Biochemist: The target is an octanoyltransferase from Alphaproteobacteria.

Target sequence: MVEWIISSGLTAHADAVALMEDRVAQIHAGQAPEAVWLVEHPPLYTAGTSARPQDLLDARFPVHQTGRGGQYTYHGPGQRVAYVMLDLNRRGRDVRAFVGQLEGWVIDALASFGVSGQIREGRVGVWVPRPDKPPLPDGQMREDKIAAIGVKLRRWVSFHGIAVNVDPDLSHYGGIVPCGISGHGVTSLVDLGLPVGMADLDVALRQGFARTFG

Starting binder: GNADIEFPKSLTEDELEEFRDKAIERAEEDGEDDLADVLKDPNVDEEIELVASDMNGGDEYLTLEARSNSTGRRAVVELSSSTGLEMTLHKN

Backbone model:
């Protein structure tokens, strides 16, 4: 049985880290059920283990150092974060298969709003084609990222998970990650013109979770 | 070079063990004996990550962190799909 927890309002990043650390330890010890925890954060950036100082373009929000891999990302109001704490000792010890399930889960949820999410080799996350935007300088169709995926495993119990853009202030992404003139952008359900709120996404995520993870 | 360690196509427990073994070999070749010692230590608490953090498109990162329970040292091994292997020893 997977416990579903939905927090109202904004959750401080440090509180989320502490809760995840405790829950992962309890799940490993057989003392708590697996969990999916839905939150929103106040505006912040997180720095992964590979974050470079030059990729922080404008430090207008608090920057949290994290243990996750990779560089910088953004969280803030209008973005749904789902922290996924599952025991892969029981579900299968394959990190890439698990990331594939997270990708499929997000794609399934987006499909309920008529959005066709795509996976791209070399670009982790869920992407949406934007034929309505000017193409990249090399003539490729522009694609915008709508969801980020990142996982950490401790003794094969997962934590972290996914972040899906419903209606965040997309200009906030401008403070991180130097985008080349040929780089792809970001989008959200509302930026795509859909009248979708956080609660609508939460329903879709819960229903899609049952289909993806059982 | 970094081209000698390929990004695993699947990341099962066995493939992660192979990655750890190759990281040990590379650390020894580079003269990073303290880092290799942490990776070899059977009394480490180990974490594994697979993520890209870049919202505009970016590399996949496979990160293995081993924390020695006896010395408090941490070895962080990170393989990027585009820039290769980086290894860091944190003392304490």
């Amino acid at each position: 049985m997977v416990e579903w927890i939905i927090s109202s309002g904004l959750t401080a990043h440090a509180d989320a880290v502490a809760l995840m650390e405790d829950r992962v330890a309890q799940i490993h010890a057989g003392q708590a059920p697996e969990a999916v925890w839905l939150v929103e954060h106040p505006p912040l950036y997180t720095a992964g283990t590979s974050a470079r100082p030059q990729d922080l373009l404008d430090a207008r929000f608090p920057v949290h150092q994290t243990g996750r891999g990779g560089q910088y990302t953004y969280h803030g109001p209008g973005q749904r974060v789902a922290y996924v704490m599952l025991d892969l000792n029981r579900r299968g010890r394959d990190v890439r298969a698990f990331v594939g399930q997270l990708e499929g889960w997000v794609i399934d949820a987006l499909a309920s709003f008529g959005v066709s999410g795509q996976i791209r080799e070399g670009r982790v996350g869920v992407w949406v084609p934007r034929p309505d935007k000017p193409p990249l300088p090399d003539g490729q169709m522009r694609e915008d990222k709508i969801a980020a995926i990142g996982v950490k495993l401790r003794r094969w119990v997962s934590f972290h998970g996914i972040a899906v853009n419903v209606d965040p202030d997309l200009s906030h992404y401008g403070g991180i990650v130097p985008c080349g003139i040929s780089g792809h952008g970001v989008t959200s359900l509302v930026d795509l013109g859909l009248p979708v709120g956080m609660a609508d996404l939460d329903v879709a995520l819960r229903q899609g979770f049952a289909r993806t993870f059982g | 070079g970094n081209a000698d360690i390929e990004f695993p196509k699947s990341l099962t427990e066995d493939e992660l063990e192979e990655f750890r073994d190759k990281a040990i070999e590379r650390a020894e070749e580079d003269g990073e004996d303290d880092l290799a010692d942490v990776l070899k230590d059977p009394n480490v608490d180990e974490e594994i990550e697979l993520v890209a953090s870049d919202m505009n498109g970016g590399d996949e990162y496979l990160t293995l962190e081993a924390r020695s329970n006896s010395t408090g040292r941490r070895a962080v091994v990170e393989l990027s799909s585009s820039t290769g292997l980086e290894m860091t020893l944190h003392k304490n």

Structural biologist: Every structure and binding effect here is computed, not measured.

Biochemist: What does L50Q do in the binder's first strand?

Structural biologist: It is predicted to diminish binding. L50 rests against target V95 and V99, and its backbone pairs with target V151. With glutamine, no reliable complex emerges, plausibly because a polar amide suits these valines poorly. The starting design remains the current lead.

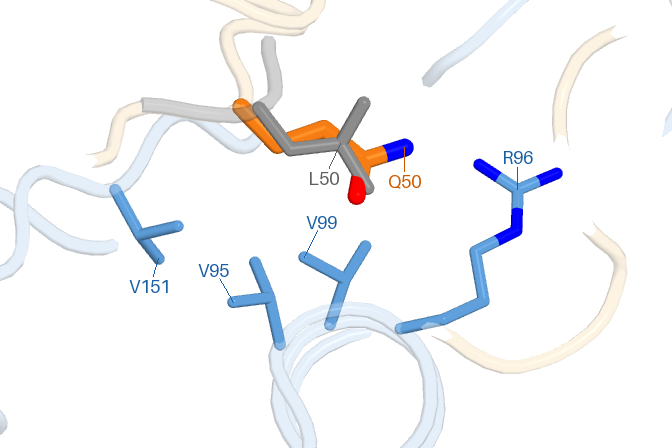
L50Q near target V95, R96, V99 and V151, with the old side chain gray, the new one orange and target residues blue. In every panel, a dashed line is a polar contact in that particular model; the text counts only contacts that most of the models share.

Biochemist: And the loop mutation G57D?

Structural biologist: Predicted binding is essentially unchanged. G57 only grazes target R123, whereas aspartate sits against it. Binder D54 also gains a hydrogen bond to target T73 and a salt bridge to K145, but these bring no clear benefit, and the mutation is set aside.

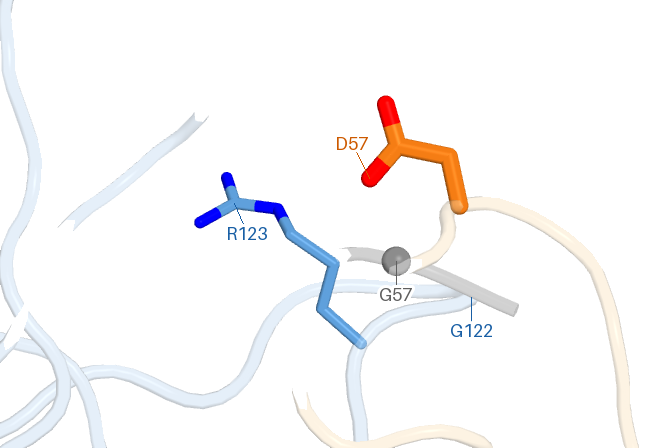
G57D beside target G122 and R123, with the old binder overlaid on the new pose.

Biochemist: How about T12I/E13H/E47F?

Structural biologist: That mutant is a poorer predicted binder and is dropped. In the current lead, T12 touches target D94, E13 forms a salt bridge with target R93, and E47 pairs with target K152 and R154. The mutant cannot be placed with confidence. Removing acids that face basic residues is a likely cause, though no mutation is isolated.

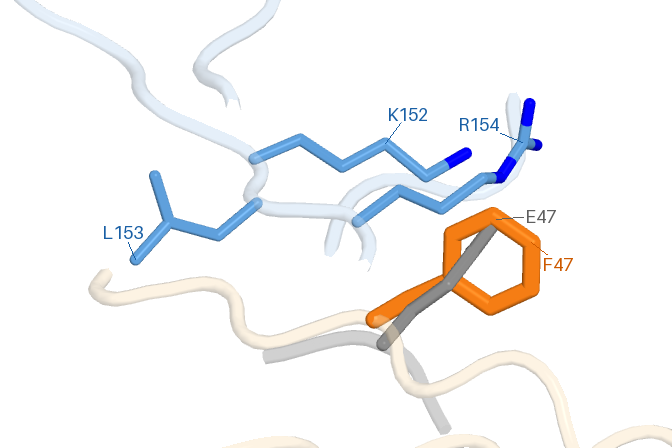
E47F with target K152, L153 and R154.

Biochemist: What comes of L50F/M55D/N56S?

Structural biologist: Expected affinity stays about level, so the current lead stands. F50 keeps leucine's contacts and adds target R96 and V124, suggesting room for a larger hydrophobic group. Binder position 55 trades target K145, Y173 and V186 for P178, which binder S56 also touches. Gains and losses could be cancelling.

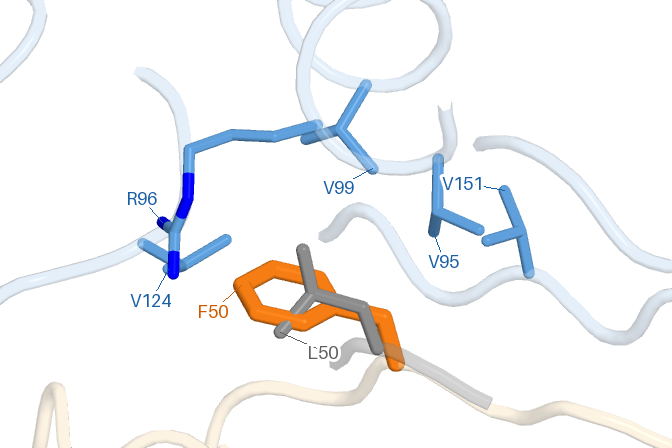
L50F among target V95, R96, V99, V124 and V151.

Biochemist: What about E49W in the first strand?

Structural biologist: It is predicted to boost binding. E49 lies against target R68 and K152 and hydrogen-bonds to the backbone of R68 and G69. Tryptophan bonds to the target's G67 backbone instead, still touches R68 and K152, and reaches V151 and H160. Its broad ring probably covers this surface more fully. This mutant becomes the current lead.

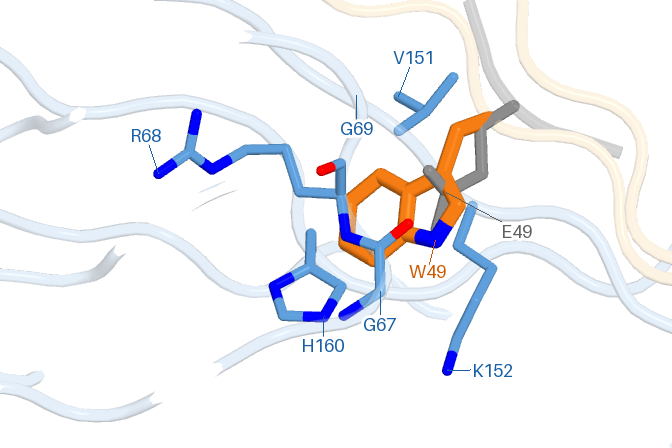
E49W with target G67, R68, G69, V151, K152 and H160.

Biochemist: On that background, what does F7D/T12E/N56V do?

Structural biologist: It is expected to reduce affinity sharply and is discarded. The original loop residues all touch the target: F7 at R96, T12 at D94, and N56 at I176 and P178. The mutant has no dependable bound structure. Glutamate beside target D94 may be repelled, and losing the phenyl ring may cost packing, but these effects cannot be separated.

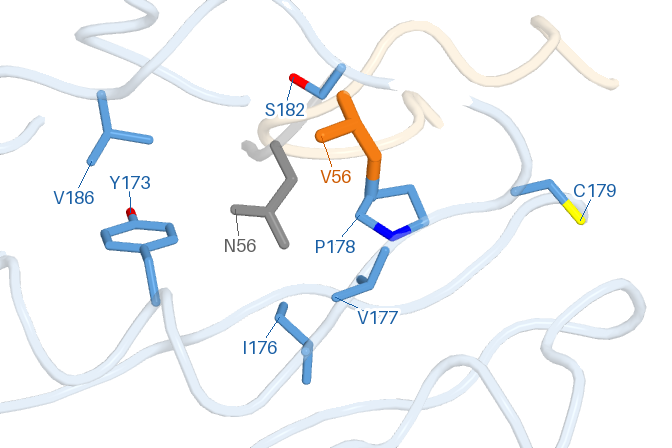
N56V near target Y173, I176, V177 and P178.

Biochemist: And G57D, now alongside W49?

Structural biologist: It makes no appreciable difference to predicted binding. The backbone of G57 hydrogen-bonds to target K145 here, while aspartate finds no lasting partner. Binder A52 also loses its backbone pairing with target I149, at little apparent cost. The current lead is unchanged.

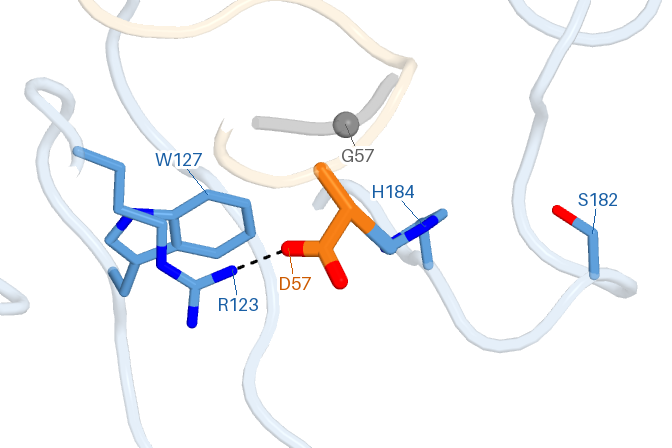
G57D with target R123, W127, S182 and H184.

Biochemist: How does K9W/E13Q/W49Q fare?

Structural biologist: It is a far poorer predicted binder and goes no further. It removes the W49 ring and the charge that E13 offers target R93, while K9 meets target R96 through its backbone. The mutant's placement is too uncertain to read new contacts. Given the earlier gain from W49, its loss is a reasonable but unproven suspect.

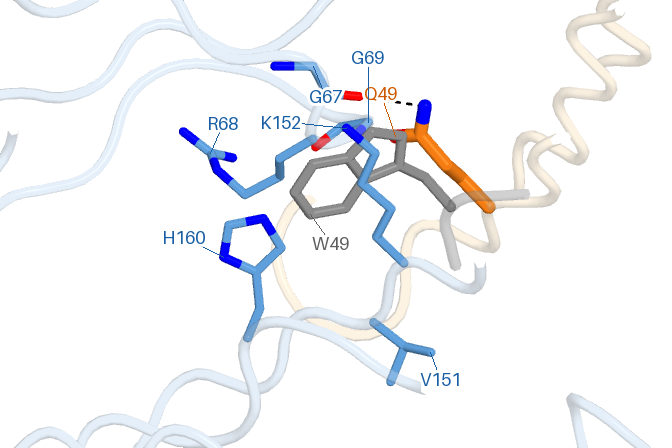
W49Q with target G67, R68, G69, V151, K152 and H160.

Biochemist: What about A52S/S53D/G57D, in the loop after the first strand?

Structural biologist: Together they are expected to enhance affinity, and all join the current lead. S52 gives up alanine's contacts with target I149 but hydrogen-bonds to the backbone of target V124. Where S53 made only glancing contact, D53 bonds to target Q71 and K145. D57 merely brushes target R123, and binder D54 gains a salt bridge to target K145. Since G57D alone is neutral, the gain probably needs at least one of the other mutations.

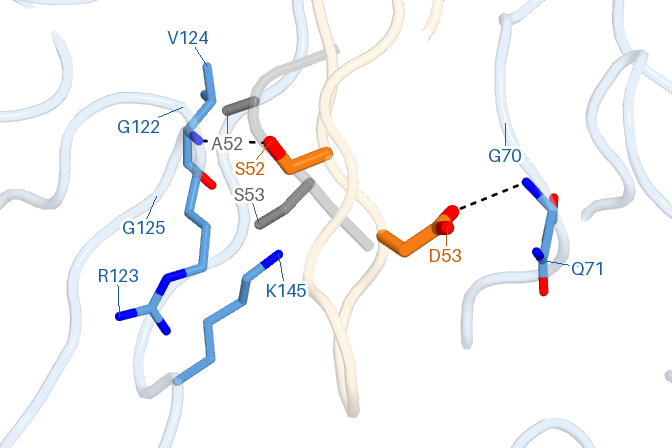
A52S/S53D near target Q71, R123, V124 and K145.

Biochemist: And L16Y/D45E/D54M?

Structural biologist: This combination is predicted to diminish binding greatly, so it is not kept. Y16 loses leucine's contact with target W156. M54 lies against target K145, A148, Y173 and V186, but forfeits aspartate's salt bridge to K145 and hydrogen bond to T73. Either change could be responsible, and a new salt bridge from E45 to target R155 evidently does not compensate.

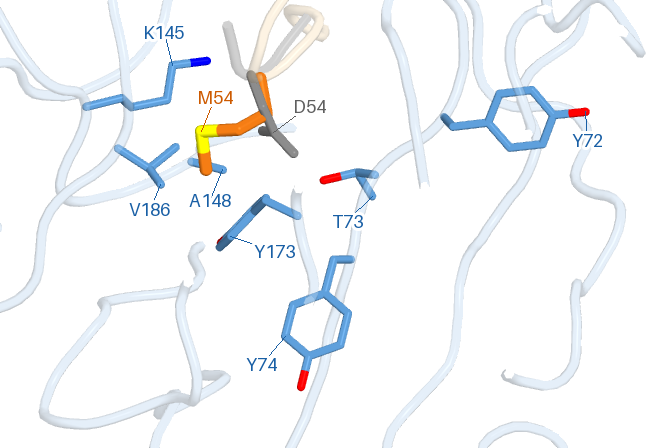
D54M among target T73, K145, A148, Y173 and V186.

Biochemist: What happens with V51G in the first strand?

Structural biologist: The mutant is a better predicted binder and becomes the current lead. Valine touches target R68, G69 and G150, while glycine makes almost no contact. However, binder W49 now reaches target G69 and G150, leaving G67, and binder S52 pairs with the backbone of target I149. Removing the branched side chain seems to let its neighbors settle against this glycine-rich surface.

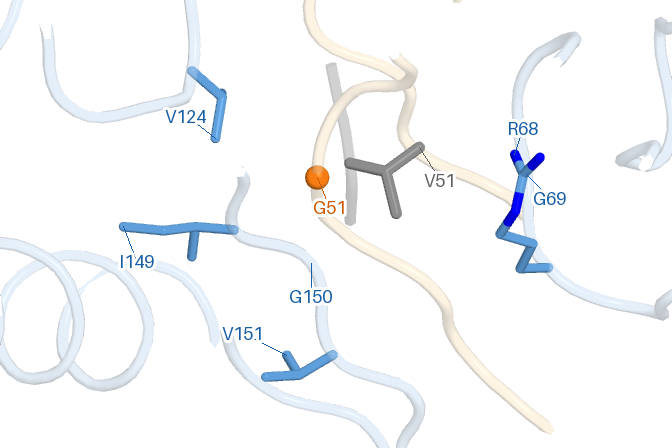
V51G with target R68, G69, I149 and G150.

Biochemist: And I48D, in the same strand?

Structural biologist: It is expected to reduce affinity severely, so isoleucine stays. I48 pairs backbone to backbone with target L153, and the aspartate mutant yields no trustworthy complex. That bond alone does not explain a side-chain preference. Aspartate favors strands much less than isoleucine and may unsettle the pairing or the binder's fold.

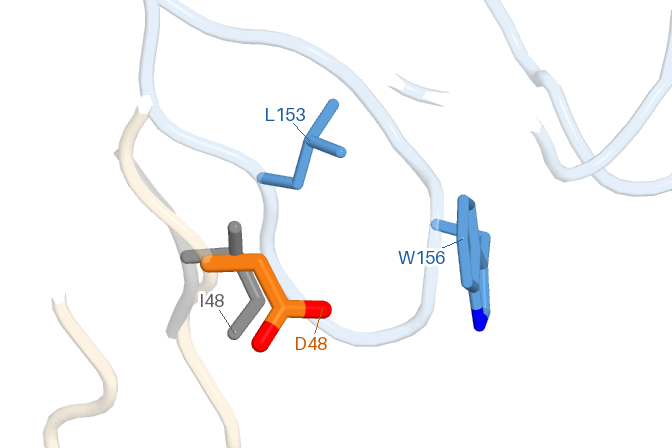
I48D beside target L153 and W156.

Biochemist: What does E47D/D53S/T63N give?

Structural biologist: A comparable predicted binder, which is not adopted. The shorter D47 keeps the salt bridge to target R154 but loses that to K152. S53 preserves aspartate's hydrogen bonds to target Q71 and K145, suggesting that charge is dispensable there. In the second strand, N63 still touches target G69 and adds a hydrogen bond to target T49.

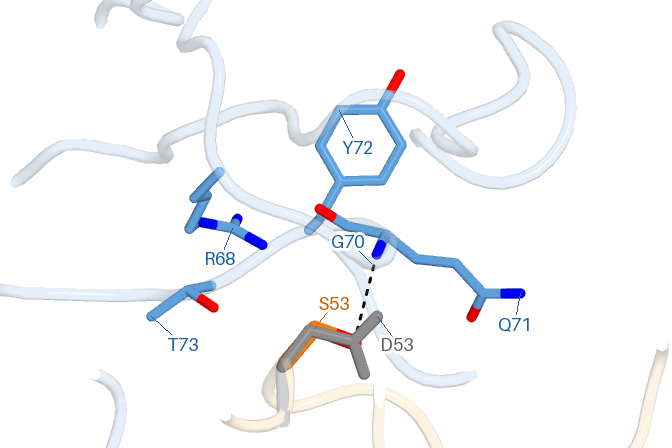
D53S near target G70, Q71 and Y72.

Biochemist: How about Y61F in the second strand?

Structural biologist: Predicted affinity hardly moves. Either ring lies over target G69 and G70, so the hydroxyl appears to contribute little. The current lead keeps tyrosine.

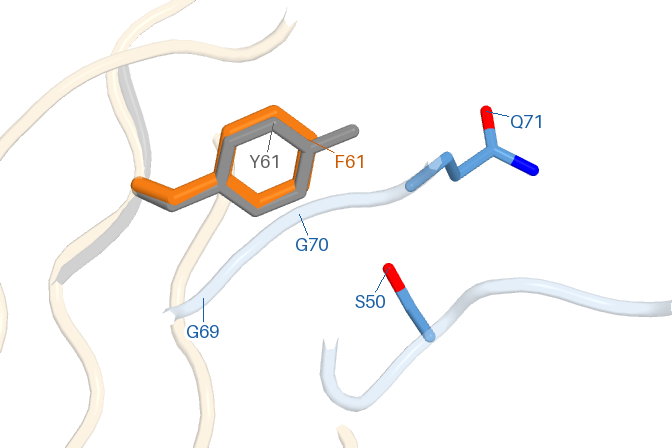
Y61F with target S50, G69, G70 and Q71.

Biochemist: And L11M/D53G/D54L?

Structural biologist: That set is predicted to diminish binding substantially and is left behind. M11 retains leucine's contacts with target D94, V95 and R96. G53 loses its hold on target Q71. L54 touches target K145, A148 and Y173, but lacks aspartate's salt bridge to K145 and hydrogen bonds to the backbone of Y72 and Y74. Both mutants that make binder position 54 hydrophobic fare badly, which points to this polar network, although neither isolates it.

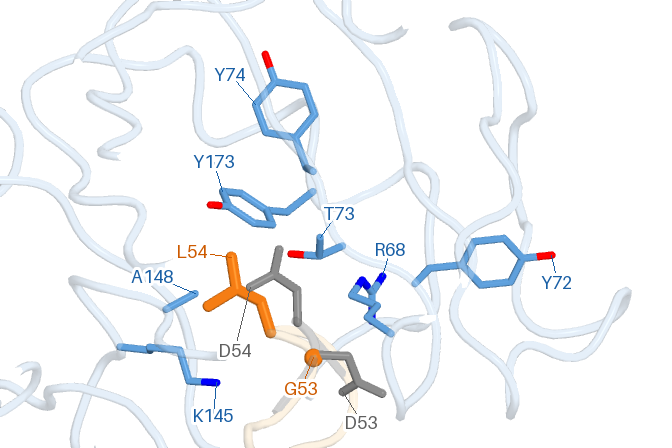
D53G/D54L near target Y72, T73, Y74, K145 and Y173.

Biochemist: What is the effect of L16E in the first helix?

Structural biologist: It is expected to reduce affinity, so leucine is retained. L16 leans on target W156, which glutamate scarcely reaches. Binder L11 also loses contact with target R96, and binder W49 with target G69 and G150. Since tyrosine also loses the W156 contact, this spot seems to prefer a moderately sized aliphatic side chain.

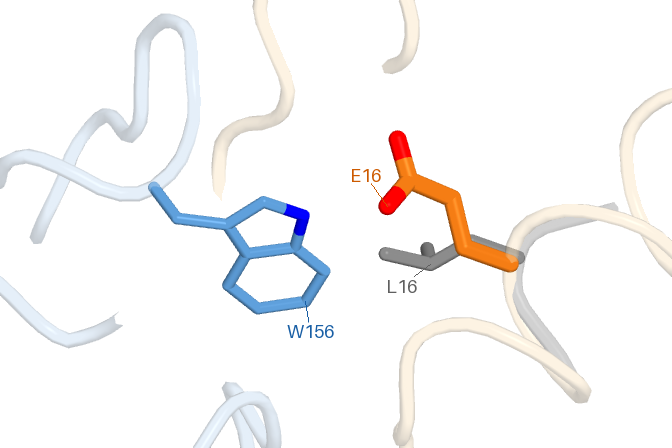
L16E beside target W156.

Biochemist: And E78S in the third strand?

Structural biologist: Modelled binding is much the same, and the current lead stands. E78 hydrogen-bonds to target T49, S50 and the backbone of G70, while serine only skims that loop. Those bonds may be worth little, or new ones from binder N56 to target Q71 and binder E60 to target G122 may offset their loss.

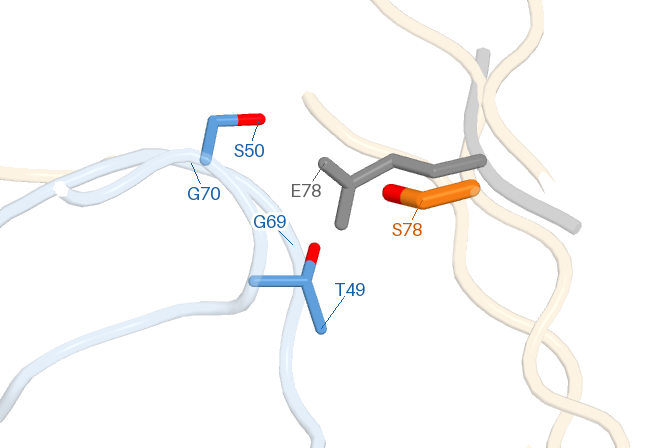
E78S with target T49, S50, G69 and G70.

Biochemist: Which design comes out best overall?

Structural biologist: The one carrying E49W/V51G/A52S/S53D/G57D. It is a far better predicted binder than the starting design, with a confidently modelled interface.

Final binder: GNADIEFPKSLTEDELEEFRDKAIERAEEDGEDDLADVLKDPNVDEEIWLGSDDMNDGDEYLTLEARSNSTGRRAVVELSSSTGLEMTLHKN

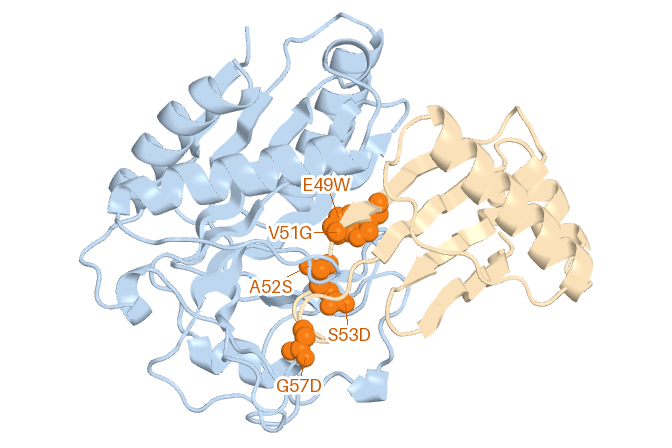
The whole final complex, with the target pale blue, the binder pale orange and side chains that differ from the start as orange spheres.

Biochemist: So what does this target want from a binder?

Structural biologist: The predictions favor a binder strand paired with the backbone of target V151 and L153. Along it, they prefer an acid at 47 facing target R154, isoleucine at 48, tryptophan at 49, a hydrophobic residue at 50 against target V95 and V99, and glycine at 51. Single mutations support the choices at 48 through 51.

In the following loop, they favor small hydrogen-bonding side chains at 52 and 53 and aspartate at 54 facing target K145, although that evidence comes from combined mutations. Elsewhere, binder L16 suits target W156, L11 sits against target V95 and R96, and E13 probably helps by pairing with target R93. Binder positions 57, 61 and 78 tolerate the substitutions tried.

The predictions argue against aspartate at 48, a polar residue at 50 and an acid at 16. More tentatively, they disfavor removing the acids at 13 and 47 or putting a hydrophobic side chain at 54.